# Substitutions in an antibody Fv against a Gordonia transporter

How does an antibody grip a surface made largely of charged side chains and exposed backbone? Water already suits those groups, so the binder must offer a well-placed partner for whatever it covers. That is our problem with this transporter from Gordonia, and the sequence we use may be just one domain of it.

Here is the target: MKLSIRNQLAGEVVSVTLGAVNATIKVRLDGGDQIVTSSITKEAAEELGLAEGSRVFALVKASEVSIGVPD

And here is our starting Fv: VH: QVQLQQSGPRLVRPSQTLSLTCAISGDSISNWDSDWSWIRQSPSRGLEWLGRTYLMNSVRNYYAVSVKSRITVNPDTSRNQFTLQLNSVTPEDTALYYCARSLGWSGSFPTFDYWGQGTLVTVSS VL: QSALTQPASVSGSPGQSITISCTGTSSELATNARFSWYQQHPDKAPKVLLYDDSKRPSGVSSRFSGSKSGNTASLTISGLQAEDQADYHCSSRLKGPRLVFGGGTKLTVL

This is the structural model for those sequences.
Amino acid sequence: MKLSIRNQLAGEVVSVTLGAVNATIKVRLDGGDQIVTSSITKEAAEELGLAEGSRVFALVKASEVSIGVPD
Amino acid sequence: QVQLQQSGPRLVRPSQTLSLTCAISGDSISNWDSDWSWIRQSPSRGLEWLGRTYLMNSVRNYYAVSVKSRITVNPDTSRNQFTLQLNSVTPEDTALYYCARSLGWSGSFPTFDYWGQGTLVTVSS
Amino acid sequence: QSALTQPASVSGSPGQSITISCTGTSSELATNARFSWYQQHPDKAPKVLLYDDSKRPSGVSSRFSGSKSGNTASLTISGLQAEDQADYHCSSRLKGPRLVFGGGTKLTVL
């Protein structure tokens, strides 16, 4: 499958927290220890078999990435 | 076709370090969706997963709690192989040792689809 | 003791179906963990039969099927044959993420 989403960040799932209808997925990005958090449906997390150790891509549209400059 | 070829000594004295090598052909140790494990088997414990390594930009290692203080698994990208070192062995470490590849993606993890030939290691004086 | 519990042995006659269970706990298994199954004949390395709870690799007979309910995975062998006599192991992932095998089940074909 090819995706239009520009930011495709490889990583490893380090936690899966299932709520009643949602799941919070934390992904450690390749090359370091940075964590990206995703909130998806519980059904999607179960269908995709997401668990600690799953290798995934965190997908972010370019327009959803903001840049901050520290003081 | 992926093949895993094991090598290493078959007899190790108590308190010494057990060292085994698993050479990989038909796949790369740095393939991001492959996971590389050491597993041992004995009549009393059955199959026992010991540890695993995989590479993305850096090496990630995970070890079984029972051996965590004594084990190291090292990948070697230049030789396309990975090693097991188990320190301070006792006769209870006598077992048939396997290396194995697992698929690393999502619901396929773990899937040990390729295994080495096995190395029977005896720990004895 | 393994975090995955299998019966030590099962038996069946040619042509019958048998089921082998593999049970973990929610405290030890990774959330959403999936199971794989391995067949091992004497003096041979294990061979994968099922992964992702129920998927068969290419070359594995459709007589082998799998399912999961809660923290219990099941391997079912239908149309039992003499060559199915072997040891059967389950595997999954624990928190950490660490991996684990069940204690193994010896299948005897009578």
């Amino acid at each position: 499958m090819k995706l239009s989403i520009r930011n495709q960040l490889a990583g490893e799932v380090v936690s899966v927290t299932l709520g009643a209808v949602n799941a919070t997925i934390k992904v450690r990005l390749d090359g370091g220890d940075q964590i990206v958090t995703s909130s998806i449906t519980k059904e999607a997390a179960e269908e995709l078999g997401l668990a600690e150790g799953s290798r995934v891509f965190a997908l972010v549209k370019a327009s959803e990435v903001s840049i901050g400059v520290p003081d | 076709q992926v093949q895993l070829q094991q090598s290493g000594p078959r007899l190790v004295r108590p308190s010494q370090t057990l060292s085994l090598t698993c050479a990989i052909s038909g796949d790369s140790i740095s393939n991001w969706d492959s996971d590389w494990s050491w597993i041992r088997q004995s009549p009393s414990r059955g199959l026992e997963w010991l540890g695993r390594t995989y590479l993305m930009n850096s090496v990630r290692n995970y070890y079984a709690v029972s051996v965590k203080s004594r084990i190291t698994v090292n990948p070697d990208t230049s030789r396309n192989q990975f090693t097991l070192q188990l320190n301070s062995v006792t006769p209870e470490d006598t077992a048939l040792y396997y290396c194995a590849r697992s698929l690393g993606w999502s619901g396929s993890f773990p899937t040990f689809d390729y295994w080495g030939q096995g190395t029977l290691v005896t720990v004895s004086s | 003791q393994s975090a995955l519990t299998q019966p030590a042995s099962v038996s069946g006659s040619p042509g019958q179906s048998i089921t082998i269970s593999c049970t973990g706990t929610s405290s030890e298994l990774a959330t959403n963990a999936r199971f794989s199954w391995y067949q091992q004949h004497p003096d041979k390395a294990p061979k994968v039969l099922l992964y992702d709870d129920s998927k068969r690799p290419s070359g594995v007979s459709s007589r082998f099927s799998g399912s999961k309910s809660g923290n219990t995975a099941s391997l079912t062998i239908s149309g039992l044959q003499a060559e199915d006599q072997a040891d059967y192991h389950c595997s999954s992932r624990l928190k950490g993420p660490r991996l684990v095998f069940g204690g193994g089940t010896k299948l005897t074909v009578l």

Every complex we discuss is modelled, and every binding outcome is predicted rather than measured. Numbering runs sequentially along each chain. Binder residues carry the label VH or VL, and all others belong to the target.

At the start, VH W32, D35 and Y54 gather around target R55, while VH CDR-H2 reaches the target loop from D30 to D33. VL meets the end of a target helix near E46 and the stretch from L50 to S54. Each mutant is made from the best design so far and compared with it.

## VL N32Y + G96H

VL N32Y + G96H leaves the binder's predicted hold on the target looser than at the start.

VL N32 lies against target E46 and hydrogen-bonds to the backbone of L50, while the backbone of VL G96 bonds to target E52. With rings at both positions, the binder cannot be placed reliably. Crowding is plausible, but we cannot say which substitution is responsible. We keep the starting design.

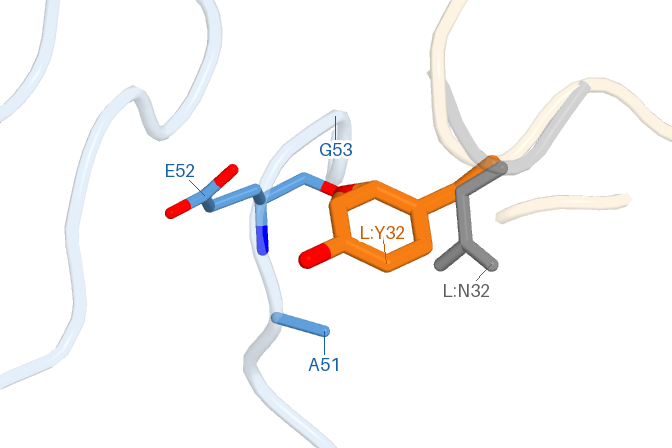
VL N32Y beside target A51, E52 and G53, with the old binder laid onto the new pose, the old side chain gray, the new one orange and target residues blue. Throughout, dashed lines are the polar contacts of just the one model drawn; the discussion ignores those that don't recur across predictions.

## VH S58R + VL T31S

Given VH S58R + VL T31S, the binder is now predicted to bind far less readily.

VH S58 has no steady partner on the target, whereas VL T31 rests against target V16 and L18. Serine removes a methyl group near those hydrophobic residues, and arginine adds bulk and charge to CDR-H2. Either could matter, and the modelled complex is too uncertain to tell us. Neither is kept.

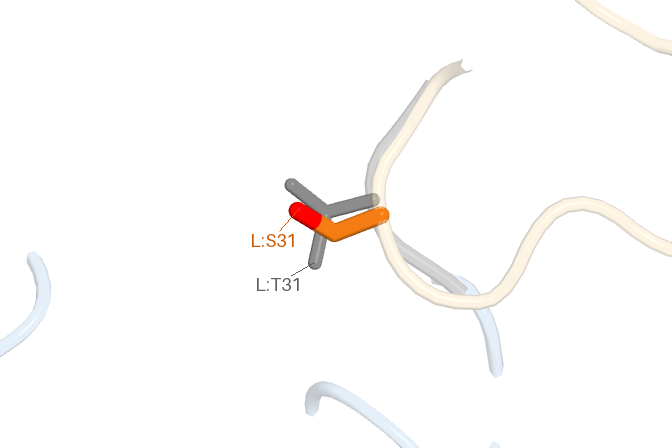
VL T31S, with the old binder laid onto the new pose and no target residue near enough to draw.

## VL G96L

Once VL G96L is in place, the binder is expected to bind more loosely.

Here we change the glycine alone, and we can no longer say with confidence how the binder sits. Since the original bond to target E52 comes from the backbone, why should a side chain matter? Glycine allows turns that other residues strain to make, and CDR-L3 may need one here. The glycine stays.

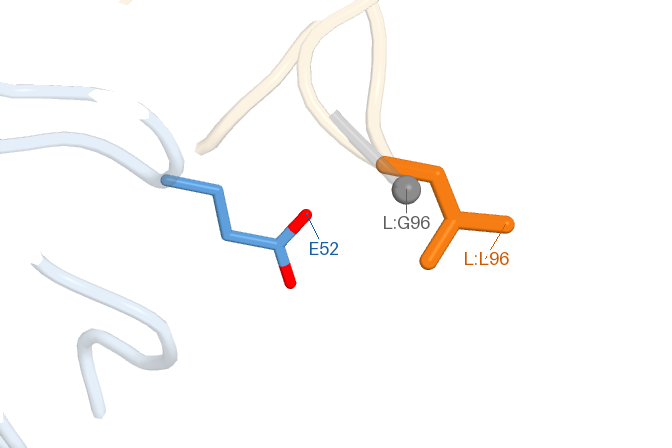
VL G96L beside target E52.

## VL R93F

As a result of VL R93F, predicted affinity for the target is lost.

VL R93 leans on target A51 and hydrogen-bonds to S54 and to the backbone of A51 and E52. A phenylalanine side chain can make none of those bonds, and the mutant finds no dependable placement. A rigid, nonpolar ring may sit poorly against this polar stretch. We stay with the start.

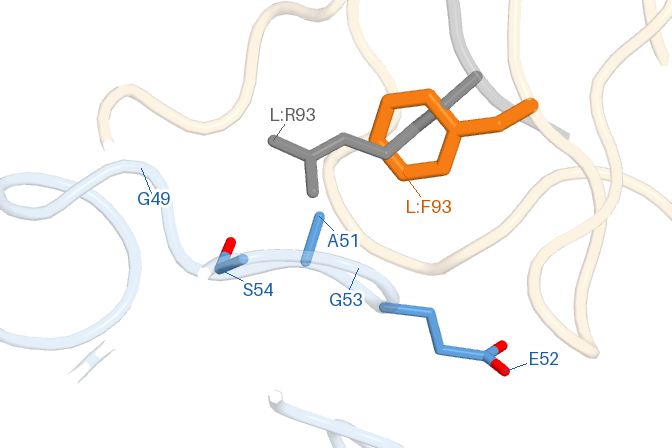
VL R93F with target G49, A51, E52, G53 and S54.

## VH D35Q + G104Y

In the VH D35Q + G104Y mutant, the binder's computed hold is far weaker.

VH D35 forms a salt bridge with target R55, and VH G104 just grazes target G53 and R55. We have therefore removed a complementary charge and added a large ring beside the same arginine. Both are plausible costs, but the resulting geometry is uncertain and we cannot separate them. The pair is dropped.

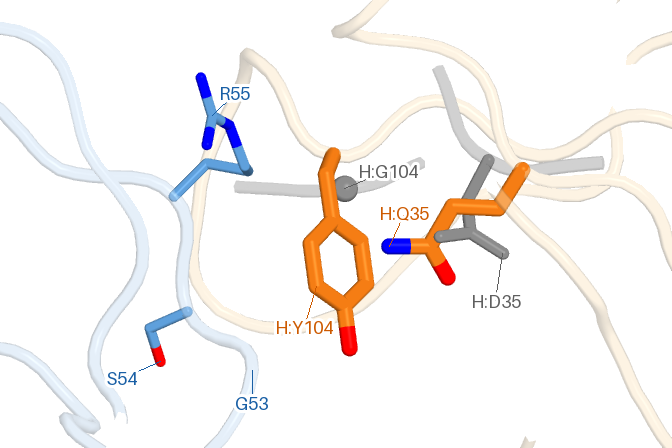
VH D35Q + G104Y with target G53, S54 and R55.

## VL R93Q

VL R93Q leaves the predicted hold tighter than that of the starting design.

Glutamine gives up the arginine's hydrogen bonds and only brushes target A51 and E52. The gains appear on the other chain: VH W105 settles against target F57, and VH S106 bonds to the backbone of target G49 and L50, although VH S34 loses its backbone bond to target R55.

Remember that phenylalanine fared worse here, so removing the charge is not enough. Perhaps a smaller, flexible, polar side chain lets CDR-H3 seat more closely, as a rigid ring would not. This mutant becomes the best design so far.

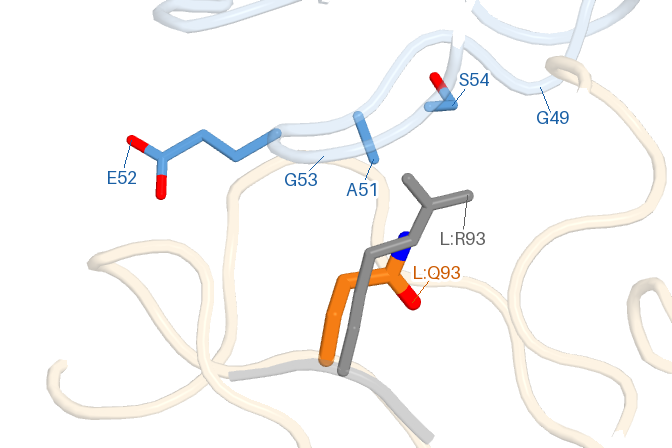
VL R93Q with target G49, A51, E52, G53 and S54.

## VH G107W + VL K95H

Carrying VH G107W + VL K95H, the binder is now predicted to bind less readily.

VL H95 lies against target E52 and hydrogen-bonds to it, where the lysine hardly reached. But VH G107 had a backbone-to-backbone bond with target L48, which tryptophan reduces to a glancing contact. VH S106 also loses its bonds to target G49 and L50, and VH F109 leaves target S54. The disturbance in CDR-H3 seems to outweigh the new VL contact, so we carry forward only VL R93Q.

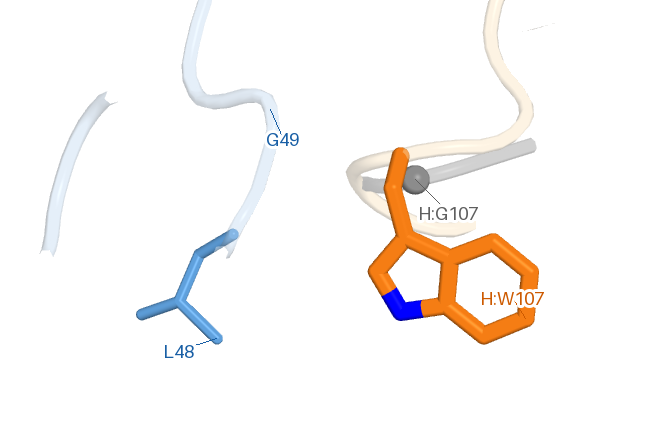
VH G107W beside target L48 and G49.

## VL G96L on the VL R93Q background

Once VL G96L is added to this design, the binder is expected to bind far more loosely.

The backbone of VL G96 still bonds to target E52 in the best design so far, and leucine again leaves the complex poorly defined. A loss on both backgrounds strengthens our inference that the loop needs glycine's small size or flexibility. We set leucine aside.

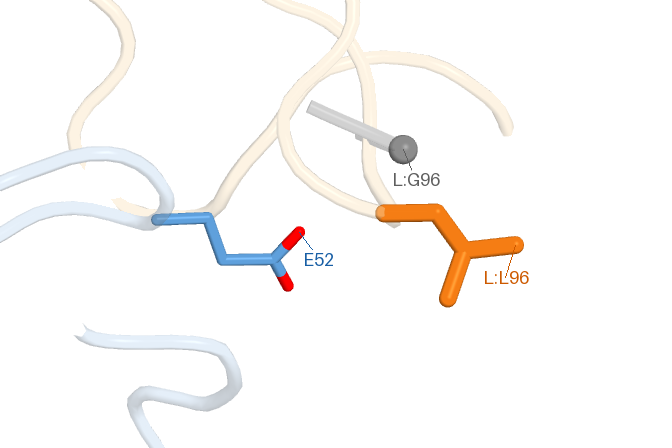
VL G96L with target E52.

## VH R52K

As a result of VH R52K, a great deal of predicted affinity is lost.

You might call this a conservative substitution. VH R52 sits near the like charge of target R55, and lysine keeps that charge, yet no trustworthy arrangement emerges. The target contacts do not explain this result. Arginine might support the neighbouring binder loops, but that is conjecture. We retain it.

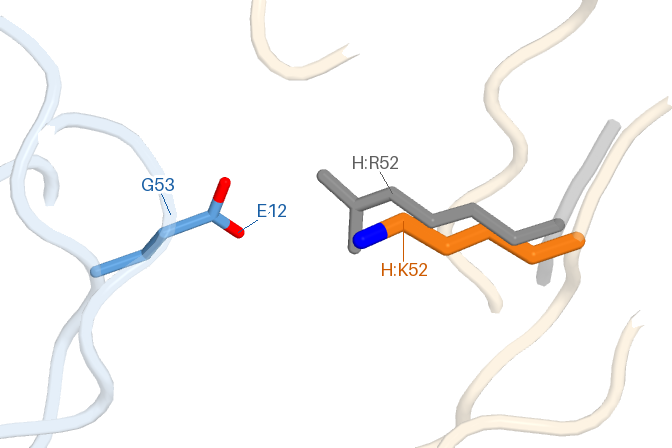
VH R52K with target E12 and G53.

## VH W105K + S106E

In the VH W105K + S106E mutant, the modelled hold is far weaker.

VH W105 spreads across target R55, V56 and F57. VH S106 bonds to the target backbone at L48, G49 and L50, and pairs its own backbone with that of R55. Lysine lacks the broad aromatic face, and glutamate cannot donate a hydrogen bond as serine does. Either could explain why the binder's position becomes uncertain. We keep neither.

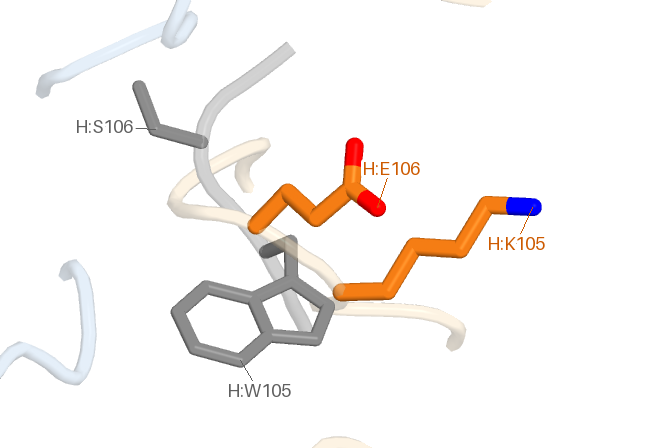
VH W105K + S106E, with the old binder laid onto the new pose and no target residue near enough to draw.

## VH G107F

VH G107F leaves the predicted hold far looser than in the best design so far.

Now we see this position alone. The backbone bond to target L48 disappears, the ring merely skims L48 and G49, and VH S106 loses its bond to target L50. New contacts from VH N57 to target G31 and from VL N32 to target L50 do not compensate. As with tryptophan, bulk probably keeps the two backbones apart. Glycine remains.

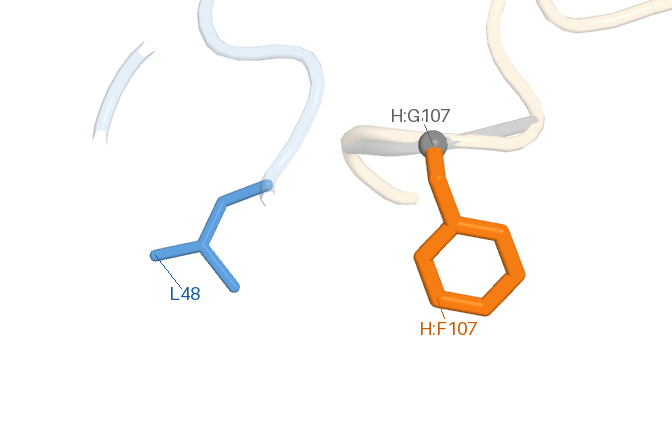
VH G107F beside target L48.

## VL A33V

With VL A33V, the binder is now predicted to bind far less readily.

VL A33 makes only faint contact with target A51, and the valine mutant gives no reliable complex to inspect. So slight a contact does not account for so large a loss. A branched side chain may simply not fit within CDR-L1. We keep alanine.

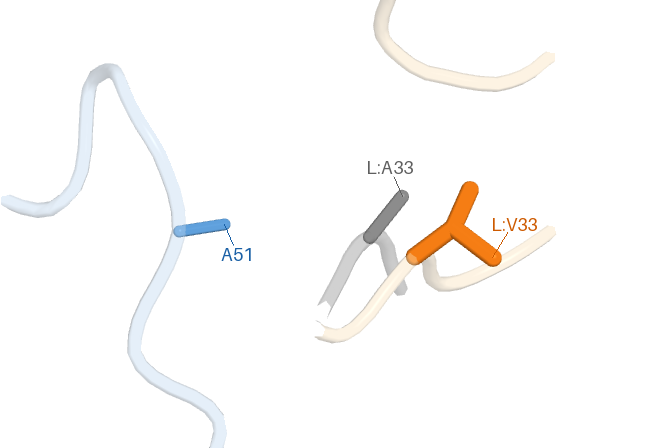
VL A33V beside target A51.

## VH G104S + G107Q

Once VH G104S + G107Q is introduced, the binder is expected to bind far more loosely.

In the best design so far, both glycines bond backbone to backbone, VH G104 with target R55 and VH G107 with target L48. With side chains added, the binding geometry is unresolved. This fits a CDR-H3 that needs glycine to approach closely, though we cannot divide the blame. Both glycines stay.

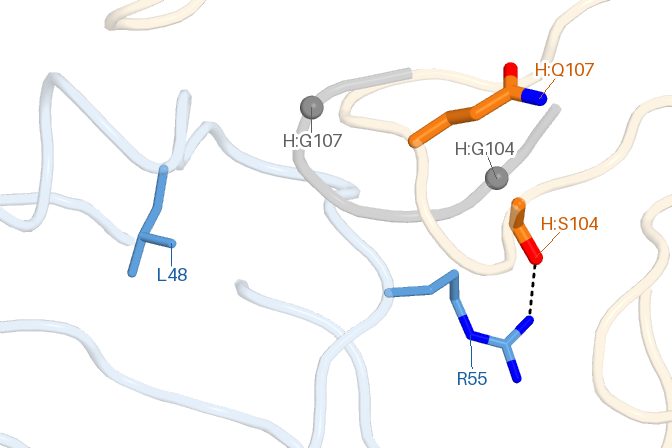
VH G104S + G107Q with target L48 and R55.

## VL T31D + P97G

As a result of VL T31D + P97G, a great deal of predicted affinity is gained.

VL T31 simply rested on target V16 and L18. Aspartate keeps contact with V16 and hydrogen-bonds to its backbone, while its own backbone bonds to target E52, despite the nearby like charge. Meanwhile VL P97, which lay against target E52 and G53, becomes a glycine that scarcely meets E52.

The effects reach the other chain. VH S34 regains its bond to target R55, VH M56 now touches that arginine, and VH S58 bonds to target D30. VH R52 no longer sits close to target R55, though VH S106 gives up its bonds to target L48 and G49.

Aspartate may supply an anchor while glycine lets the interface settle, but neither is tested alone. We carry both forward in the best design so far.

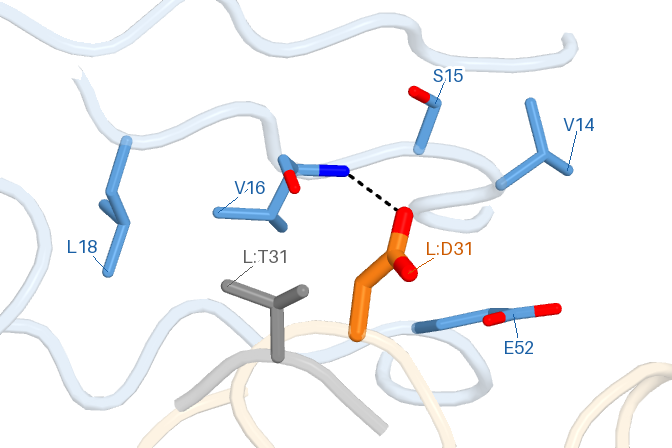
VL T31D with target V14, S15, V16, L18 and E52.

## VH M56L + VL K95H

In the VH M56L + VL K95H mutant, the binder's predicted hold is weaker.

VH M56 reaches target A10, D30 and R55, whereas leucine touches only D30. VL H95 again adds a hydrogen bond to target E52, and again the pair containing it falls short. Losing methionine's flexible reach is a reasonable explanation, but the histidine could have a cost of its own. Neither is adopted.

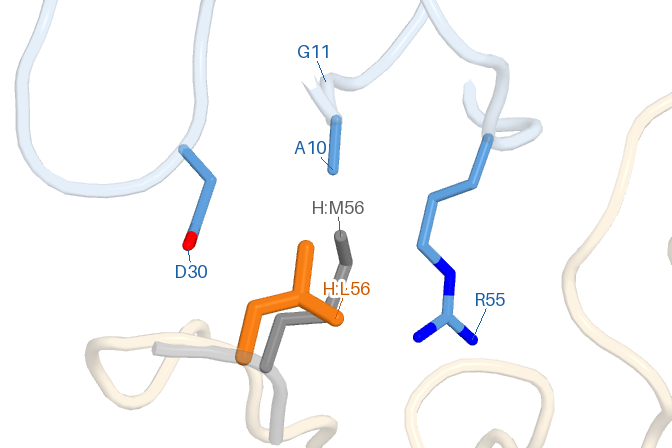
VH M56L with target A10, G11, D30 and R55.

## VL T31D + R93Q + P97G

Our best design overall carries VL T31D + R93Q + P97G, and it is predicted to bind far better than the start. VH is unchanged in sequence, even though its contacts have shifted.

Here is that design: VH: QVQLQQSGPRLVRPSQTLSLTCAISGDSISNWDSDWSWIRQSPSRGLEWLGRTYLMNSVRNYYAVSVKSRITVNPDTSRNQFTLQLNSVTPEDTALYYCARSLGWSGSFPTFDYWGQGTLVTVSS VL: QSALTQPASVSGSPGQSITISCTGTSSELADNARFSWYQQHPDKAPKVLLYDDSKRPSGVSSRFSGSKSGNTASLTISGLQAEDQADYHCSSQLKGGRLVFGGGTKLTVL

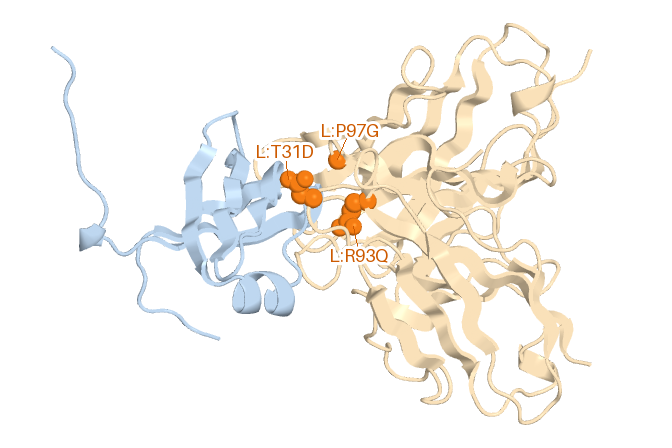
The whole complex, with the target pale blue, the binder pale orange and the substitutions VL T31D + R93Q + P97G as orange spheres.

So what does this target want? The predictions favor a binder that meets its exposed backbone. That means glycine at VH 104 and 107 and at VL 96, a small hydrogen-bond donor at VH 106, and polar residues such as VL N32 and R34 near target L50 and E46.

Around target R55 and F57, they favor an acid at VH 35, aromatic faces at VH 32, 54 and 105, and a flexible methionine at VH 56. VH Y62 and R60 supply partners for target E12 and D33. Many of these preferences rest on modelled contacts or paired substitutions alone. In VL, glutamine is favored over arginine or phenylalanine at 93, as is aspartate at 31 together with glycine at 97.

The predictions argue against bulk at the backbone-bonding glycines, against charging VH 105 and 106 together, and against even the mild-looking VH R52K and VL A33V. Above all, they favor side chains that leave the loops room to lie close against the target.